# Minibinder changes against Frankiaceae SsgB

Target, sporulation-specific cell division protein SsgB from Frankiaceae: MTIRHDSITAELALRLVVPGGAPVPVAATVRYEPADPYAISIGFRTGADEVVEWTFARQLLSDGVRRPAGDGDVQVWPAAQSGGRIVCLSLSSPSGHALFEMPRSEVLAFLRRTYSAVPLGGESDIIDLDAELALLIWGGPER

Starting binder, 66 residues: QNNIFVIAGFASIIYEKDGEPGQFYISREDYEKGKKKSEKDKEFISFDYEGTTYKFRKKDVKIILH

Structure prediction before any mutation:
């Protein structure tokens, strides 16, 4: 029996795009938990004691590294700039918008670690195993 | 989800050139100017950015408003 309990995290140095000003460096932690295999989360450090967290599909991030992806609150697309290749992350809410530039190589490295843990197309196997374990624990005396 | 806020009022102009991804950011005002100047053109849209006019086929550009 395999127990999935290790999260995969990476620390990213992001740039918050500021219209008409210099980009603001923002520290962020991306996280993938194999027990929630379709999702990733990003925690943005916005102050000394403040972290803002967003959750969205792993597939959205993976698609967005190669071509523009998303059509809602989270949109991701690749770009190039003088300092190298980046991945842009746009976040929208009723309260406002944010645009981050993420280093492409670090995003890819993180994604590779997540796909090594739960391969593309293997996410449903995680969910089915959890359901089978629940049946073994709760389902009673069947052989 | 908690939100991070920036002053809204700009657009991302996203395209591909020679197989490479490209982008630039323009003010909402410059986006609206380009959109208005191009509204009767069925195929092309143009935007002014840093003293240069960029022209795209509408099908080849993605625009995100922030």
């Amino acid at each position: 029996m395999t127990i999935r309990h290790d999260s995969i995290t990476a620390e990213l140095a992001l740039r918050l795009v500021v219209p008409g000003g210099a980009p603001v460096p923002v520290a962020a932690t991306v996280r993938y938990e194999p027990a929630d295999p379709y999702a990733i989360s990003i925690g943005f450090r916005t102050g000394a004691d403040e972290v803002v967290e967003w959750t969205f599909a792993r597939q959205l991030l993976s698609d967005g590294v190669r071509r523009p992806a998303g059509d809602g609150d989270v949109q991701v697309w690749p770009a190039a700039q003088s300092g190298g290749r980046i991945v842009c992350l746009s976040l929208s809410s009723p309260s406002g918008h944010a645009l981050f530039e993420m280093p492409r190589s670090e995003v890819l490295a993180f994604l590779r670690r997540t796909y090594s843990a739960v391969p593309l197309g293997g996410e449903s196997d995680i969910i089915d195993l959890d359901a089978e374990l629940a049946l073994l624990i709760w389902g009673g005396p069947e052989r | 989800q908690n939100n991070i806020f920036v002053i809204a009022g700009f657009a991302s102009i996203i395209y591909e050139k020679d197989g490479e991804p490209g982008q630039f950011y323009i003010s909402r005002e410059d986006y609206e100017k380009g959109k208005k100047k191009s509204e009767k053109d069925k195929e092309f849209i143009s935007f002014d950015y840093e003293g240069t006019t960029y022209k795209f086929r509408k099908k080849d550009v993605k625009i995100i408003l922030h």

The site lay mostly on the target's β-strands. The binder's N-terminal loop started near target Trp54 and Ala98, while its strands covered target Val17, Pro19, Trp77 and Leu99. Binder Glu20 formed a salt bridge with target Arg85, and binder Tyr25 hydrogen-bonded to target Glu101.

All structures and outcomes here were computed, and none was checked by experiment. Each step modified the incumbent, the best design so far, and was compared with it.

## Step 1: N2D and N3S

N2D and N3S together were predicted to be tolerated, leaving the incumbent in place. Both binder loop asparagines had only grazed target Trp54, with Asn3 also near Val52 and Ser95, so there was probably little to lose. The variant could not be placed reliably, leaving its contacts unknown.

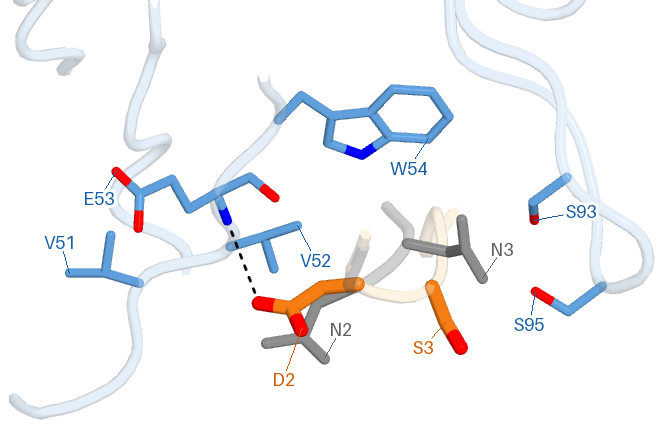
N2D and N3S near target Val52, Trp54 and Ser95, with old side chains gray, new ones orange and target residues blue. These views use one predicted model apiece and draw its polar contacts as dashes; the discussion ignores those that don't recur across predictions.

## Step 2: K62R

K62R was expected to leave affinity about unchanged and was not kept. Binder Lys62, in the last strand, had rested against target Pro68. Arginine preserved a long, positive side chain, but the modelled pose was too uncertain to show where it went.

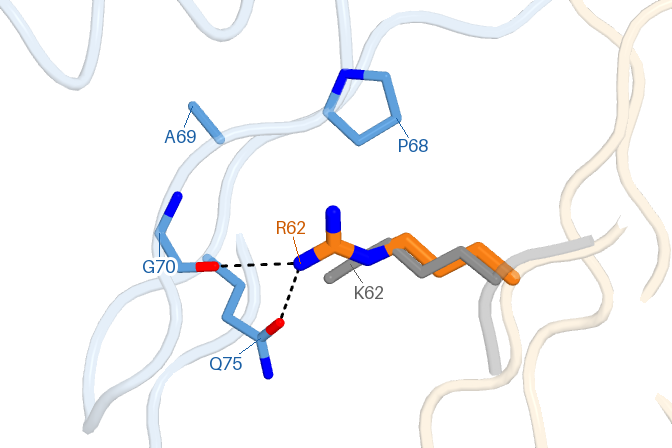
K62R beside target Pro68, Gly70 and Gln75.

## Step 3: Q1N and N2L

Q1N with N2L was predicted to be advantageous, and the pair entered the incumbent. Binder Gln1 had lain against target Trp54 and Thr55, hydrogen-bonding to the Thr55 backbone, whereas Asn1 bonded to Glu50. Binder Leu2 packed against target Val24 and Thr46 and formed a backbone hydrogen bond with Thr46.

Further along the loop, binder Ile4 gained target Leu16, and binder Phe5 gained Trp54 and Ser93. A hydrophobic side chain may have helped seat the terminus, although neither change was tested alone.

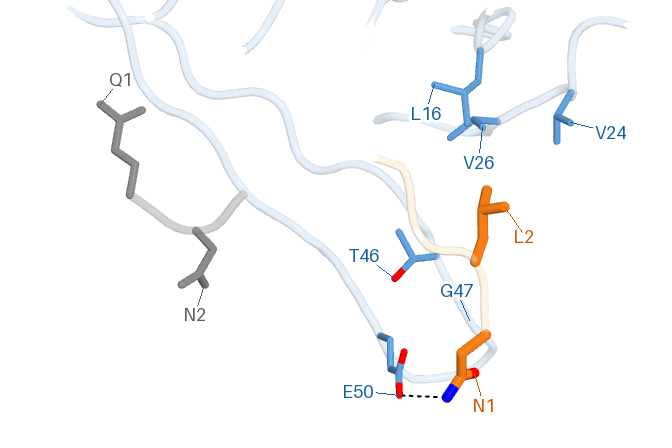
Q1N and N2L near target Val24, Thr46 and Glu50, with the old binder overlaid on the new pose.

## Step 4: Q23L

Predicted affinity barely moved with Q23L, so the incumbent stayed. In the binder's second strand, Gln23 had hydrogen-bonded to target Trp77 and touched Ala79. Leucine kept only the Ala79 contact. Either the bond was worth little, or gains elsewhere offset it: binder Leu2 reached target Leu16, and binder His66 bonded to target Ser90.

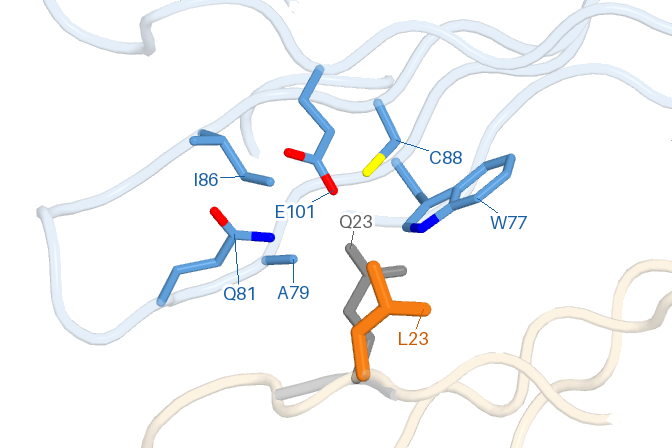
Q23L beside target Trp77 and Ala79.

## Step 5: I7N and P21V

The variant carrying I7N and P21V was expected to be a weaker binder and was dropped. Binder Ile7 had packed against target Pro19, His97, Ala98 and Leu99, with a backbone hydrogen bond to His97. Polar Asn7 retained only packing on His97, and neighbouring Val6 lost its own backbone bond to that residue.

Binder Val21 touched target Pro68 and Pro78 but lacked the proline's Ala79 contact and backbone bond to Ala80. Either region could have caused the decline.

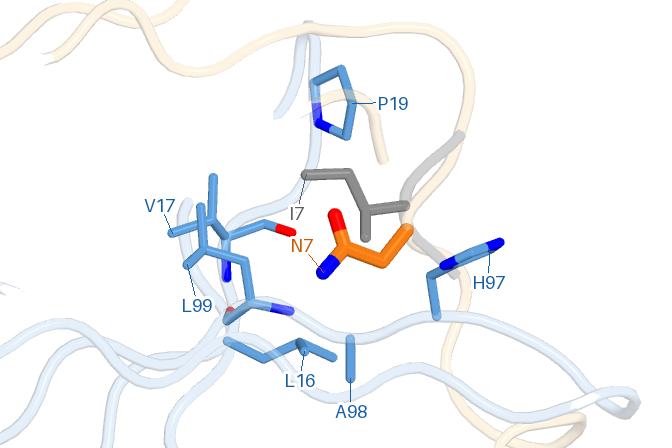
I7N near target Pro19, His97, Ala98 and Leu99.

## Step 6: F5L and I64M

Combining F5L with I64M was predicted to be severely damaging, and neither was retained. Binder Phe5 had spread across target Trp54, Ser93 and Ser95 through Ala98, while binder Ile64 sat on Gln75 and Trp77. No dependable pose emerged. Both replacements were hydrophobic, suggesting that shape mattered at one or both positions.

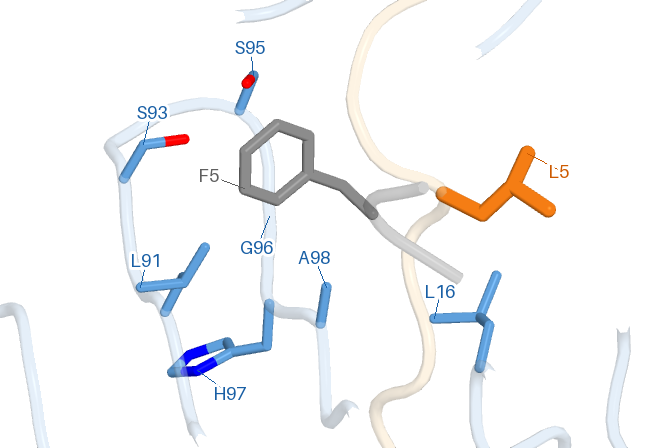
F5L near target Ser93, Gly96, His97 and Ala98.

## Step 7: F5D

F5D alone was expected to reduce affinity sharply and was discarded. It replaced the binder's broad aromatic ring with a short carboxylate, and the variant's placement was unreliable. Burying a charge against the largely uncharged target surface around Gly96 and Ala98 would probably be costly, on top of the lost packing.

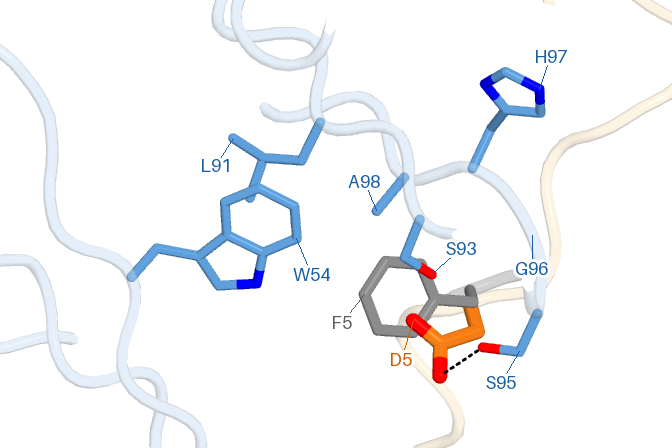
F5D near target Trp54, Gly96, His97 and Ala98.

## Step 8: I4L

With I4L, the design was expected to be a stronger binder and became the incumbent. Binder Ile4 had contacted target Leu16, Phe44, Val52, Ala98 and Phe100. Leu4 kept Phe44, Val52 and Phe100, gave up Leu16 and Ala98, and added Thr46. Leucine has the same volume but branches further from the backbone, which may have fitted this hydrophobic pocket better.

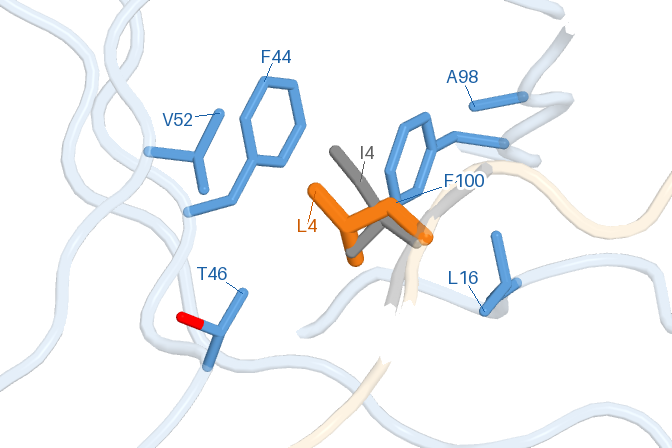
I4L among target Phe44, Thr46, Val52 and Phe100.

## Step 9: S12N

A large drop in predicted affinity followed S12N, which was rejected. Position 12, in the binder's first strand, packed against target Trp77 both before and after, but binder Tyr25 lost its hydrogen bond to target Glu101. The larger amide may have crowded the space beside Trp77, though the contacts did not fully explain so large an effect.

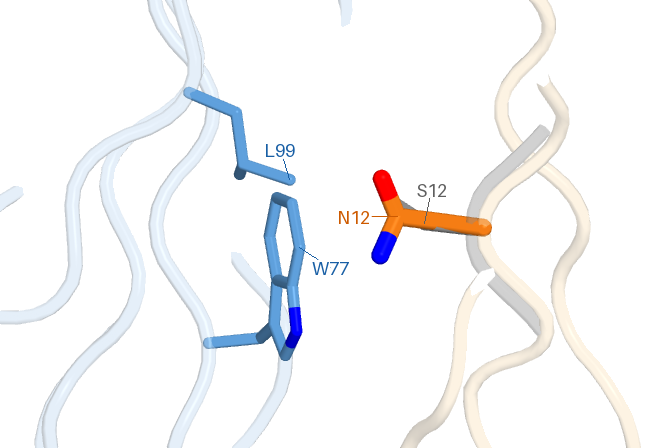
S12N beside target Trp77 and Leu99.

## Step 10: L4Y and I7K

L4Y and I7K were together predicted to be highly damaging, and the incumbent stood. Binder Tyr4 packed on target Thr46 and bonded to its backbone, but lost leucine's contacts with Phe44, Val52 and Phe100. Binder Lys7 merely brushed target Pro19, without isoleucine's packing or backbone bond to His97.

The pose shifted: binder Asn1 left target Glu50, and binder Leu2 moved from Val24 to Trp54, Leu91 and Ser92. Excess bulk at position 4, charge at position 7, or both may have dislodged the loop.

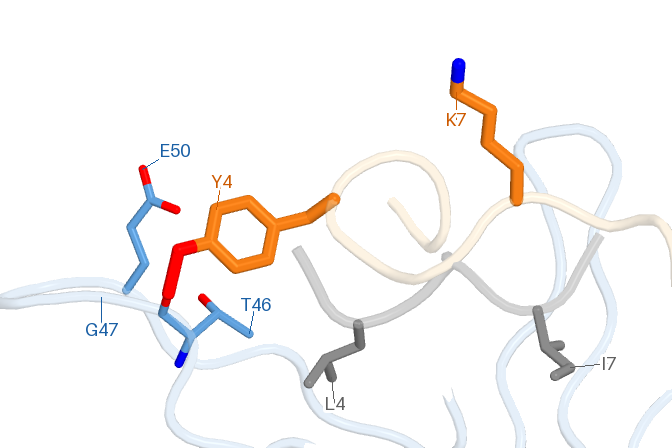
L4Y and I7K with target Thr46, Gly47 and Glu50, the old binder overlaid on the new pose.

## Step 11: Q23Y

Q23Y was expected to enhance affinity greatly and was carried forward. Binder Gln23 had bonded to target Trp77 and touched Ala79. Tyr23 packed against Trp77, Ala79, Cys88 and Leu99 and hydrogen-bonded to Glu101. Its ring apparently filled a hydrophobic patch that leucine had not spanned, while its hydroxyl reached the carboxylate.

Binder Tyr25 traded target Leu99 for Pro19, and binder Lys62 bonded to target Gln75. Binder Phe5 lost target Trp54 and Ser93, suggesting those contacts were dispensable.

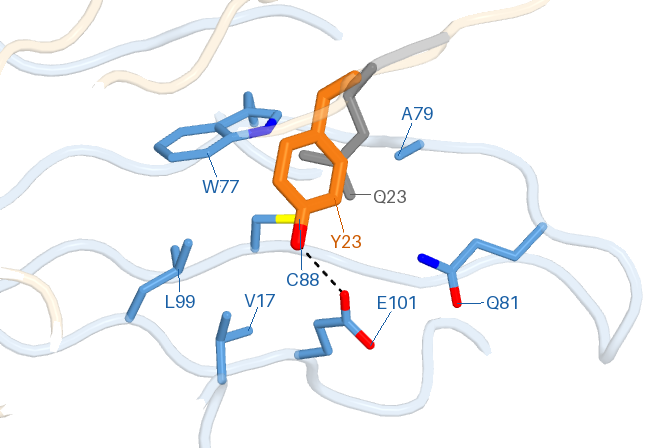
Q23Y among target Trp77, Ala79, Cys88, Leu99 and Glu101.

## Step 12: G22A and Y23R

G22A plus Y23R was expected to give a much weaker binder and was set aside. Binder position 22 stayed at the fringe of target Ala79. Binder Arg23 still touched Ala79, formed a salt bridge with target Glu101 and bonded to Gln81, but lost the ring's packing on Trp77, Cys88 and Leu99. The polar gains seemingly did not compensate, although replacing glycine could also have strained the backbone.

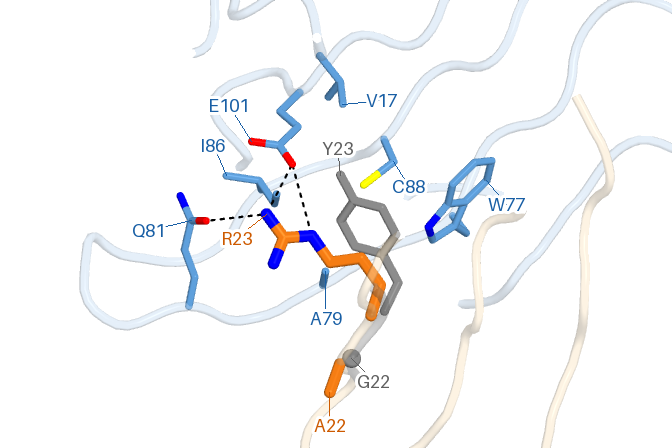
Y23R and G22A near target Trp77, Ala79, Gln81 and Glu101.

## Step 13: L4I and I14V

L4I with I14V was predicted to be tolerated, without displacing the incumbent. Binder Ile4 kept target Phe100 but exchanged Phe44, Thr46 and Val52 for Leu16 and Ala98. In the binder's first strand, the smaller Val14 still reached target Trp77.

Reversing I4L might have been expected to cost something. Val14 could have compensated, or leucine's advantage could have depended on the rest of the design; the contacts did not settle this.

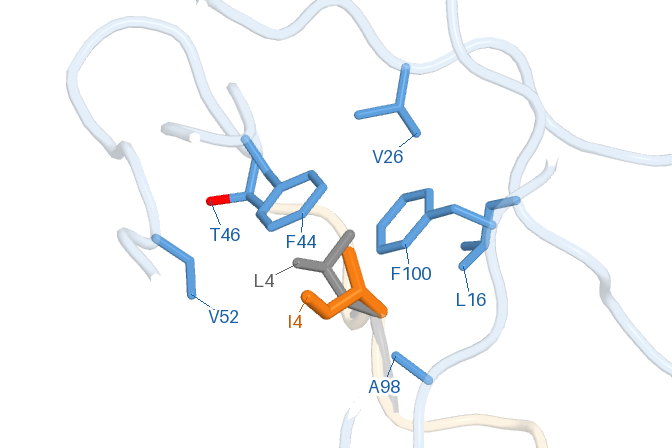
L4I among target Leu16, Phe44, Ala98 and Phe100.

## Step 14: K62L

K62L was expected to have little effect on affinity and was not adopted. Binder Leu62 packed on target Pro68 in place of lysine's hydrogen bond to Gln75, and binder His66 gained a bond to target Ser90. With arginine also tolerated earlier, this position appeared to need neither a positive charge nor the Gln75 bond.

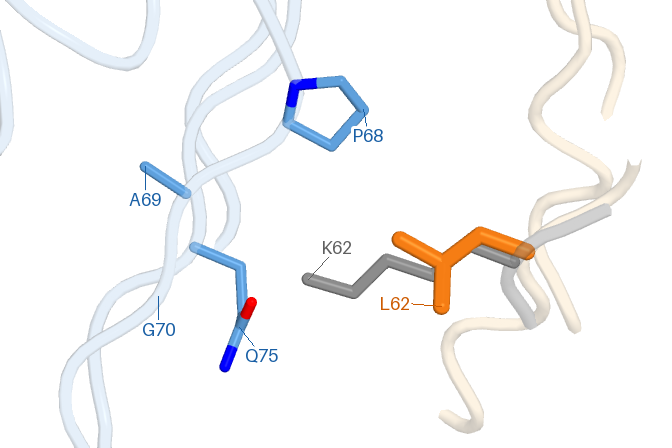
K62L beside target Pro68 and Gln75.

## Step 15: S12P and H66M

S12P and H66M were jointly expected to reduce affinity, so the incumbent remained. Binder Pro12 still touched target Trp77, and the terminal Met66 still touched target His97. Binder Ile7 lost target Ala98, while binder Phe5 gained Trp54, Leu91 and Ser93. These shifts offered no clear explanation. Proline lacks a backbone NH and may have disturbed the strand, but its effect was not isolated.

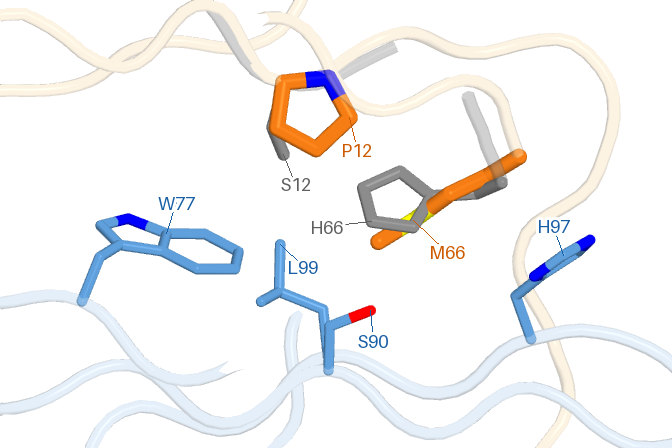
H66M and S12P near target Trp77 and His97.

## Step 16: Y23M and I64Q

The pairing of Y23M and I64Q was predicted to be very damaging and was not kept. Binder Met23 retained target Trp77, Ala79 and Cys88 but lost Leu99 and the hydrogen bond to Glu101. Binder Gln64 still lay on target Gln75 and Trp77, now with a polar amide replacing a hydrophobic branch. Losing the tyrosine was a plausible cause, though Gln64 may have contributed.

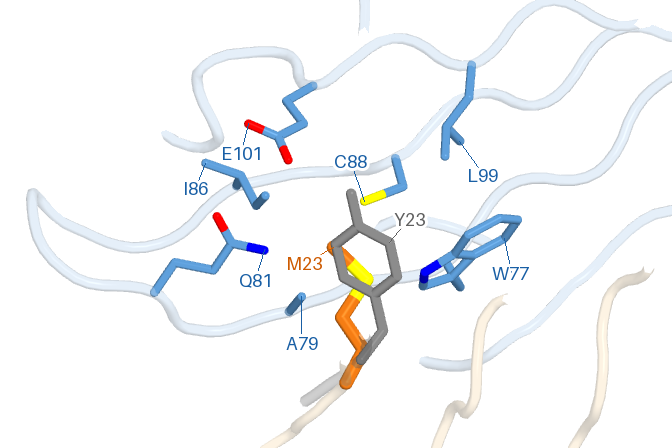
Y23M among target Trp77, Ala79, Leu99 and Glu101.

## The final design

The best design came from step 11 and carried Q1N, N2L, I4L and Q23Y. It had a confidently modelled interface and was expected to be a much stronger binder than the start.

Final sequence: NLNLFVIAGFASIIYEKDGEPGYFYISREDYEKGKKKSEKDKEFISFDYEGTTYKFRKKDVKIILH

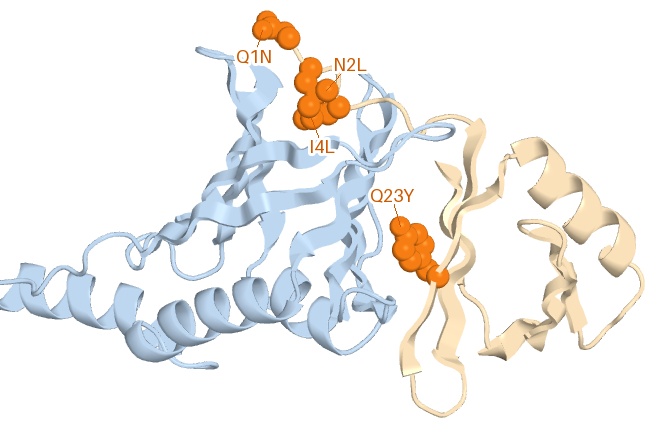
The final complex, with the target pale blue, the binder pale orange and side chains differing from the start as orange spheres.

## What the predictions favored

The predictions favored two anchoring regions. In the binder's N-terminal loop, Leu2 lay against target Leu16, Val24 and Thr46, and a medium aliphatic residue at position 4, perhaps best leucine, occupied the pocket beside target Phe100. Aromatic Phe5 and hydrophobic Ile7 covered the target around His97 and Ala98, supported by backbone hydrogen bonds to His97.

On the binder's strands, the clearest preference was tyrosine at position 23, combining ring packing on target Trp77 and Leu99 with a hydrogen bond to Glu101. Small Ser12 and aliphatic residues at positions 14 and 64 completed the packing around Trp77. Position 62 was permissive, while binder Glu20 and Tyr25 were never varied.

The changes most clearly to avoid were aspartate at position 5 and asparagine at position 12. Paired changes also argued, less directly, against tyrosine at 4, polar or charged residues at 7, proline at 12, and replacing Pro21, Tyr23 or Ile64.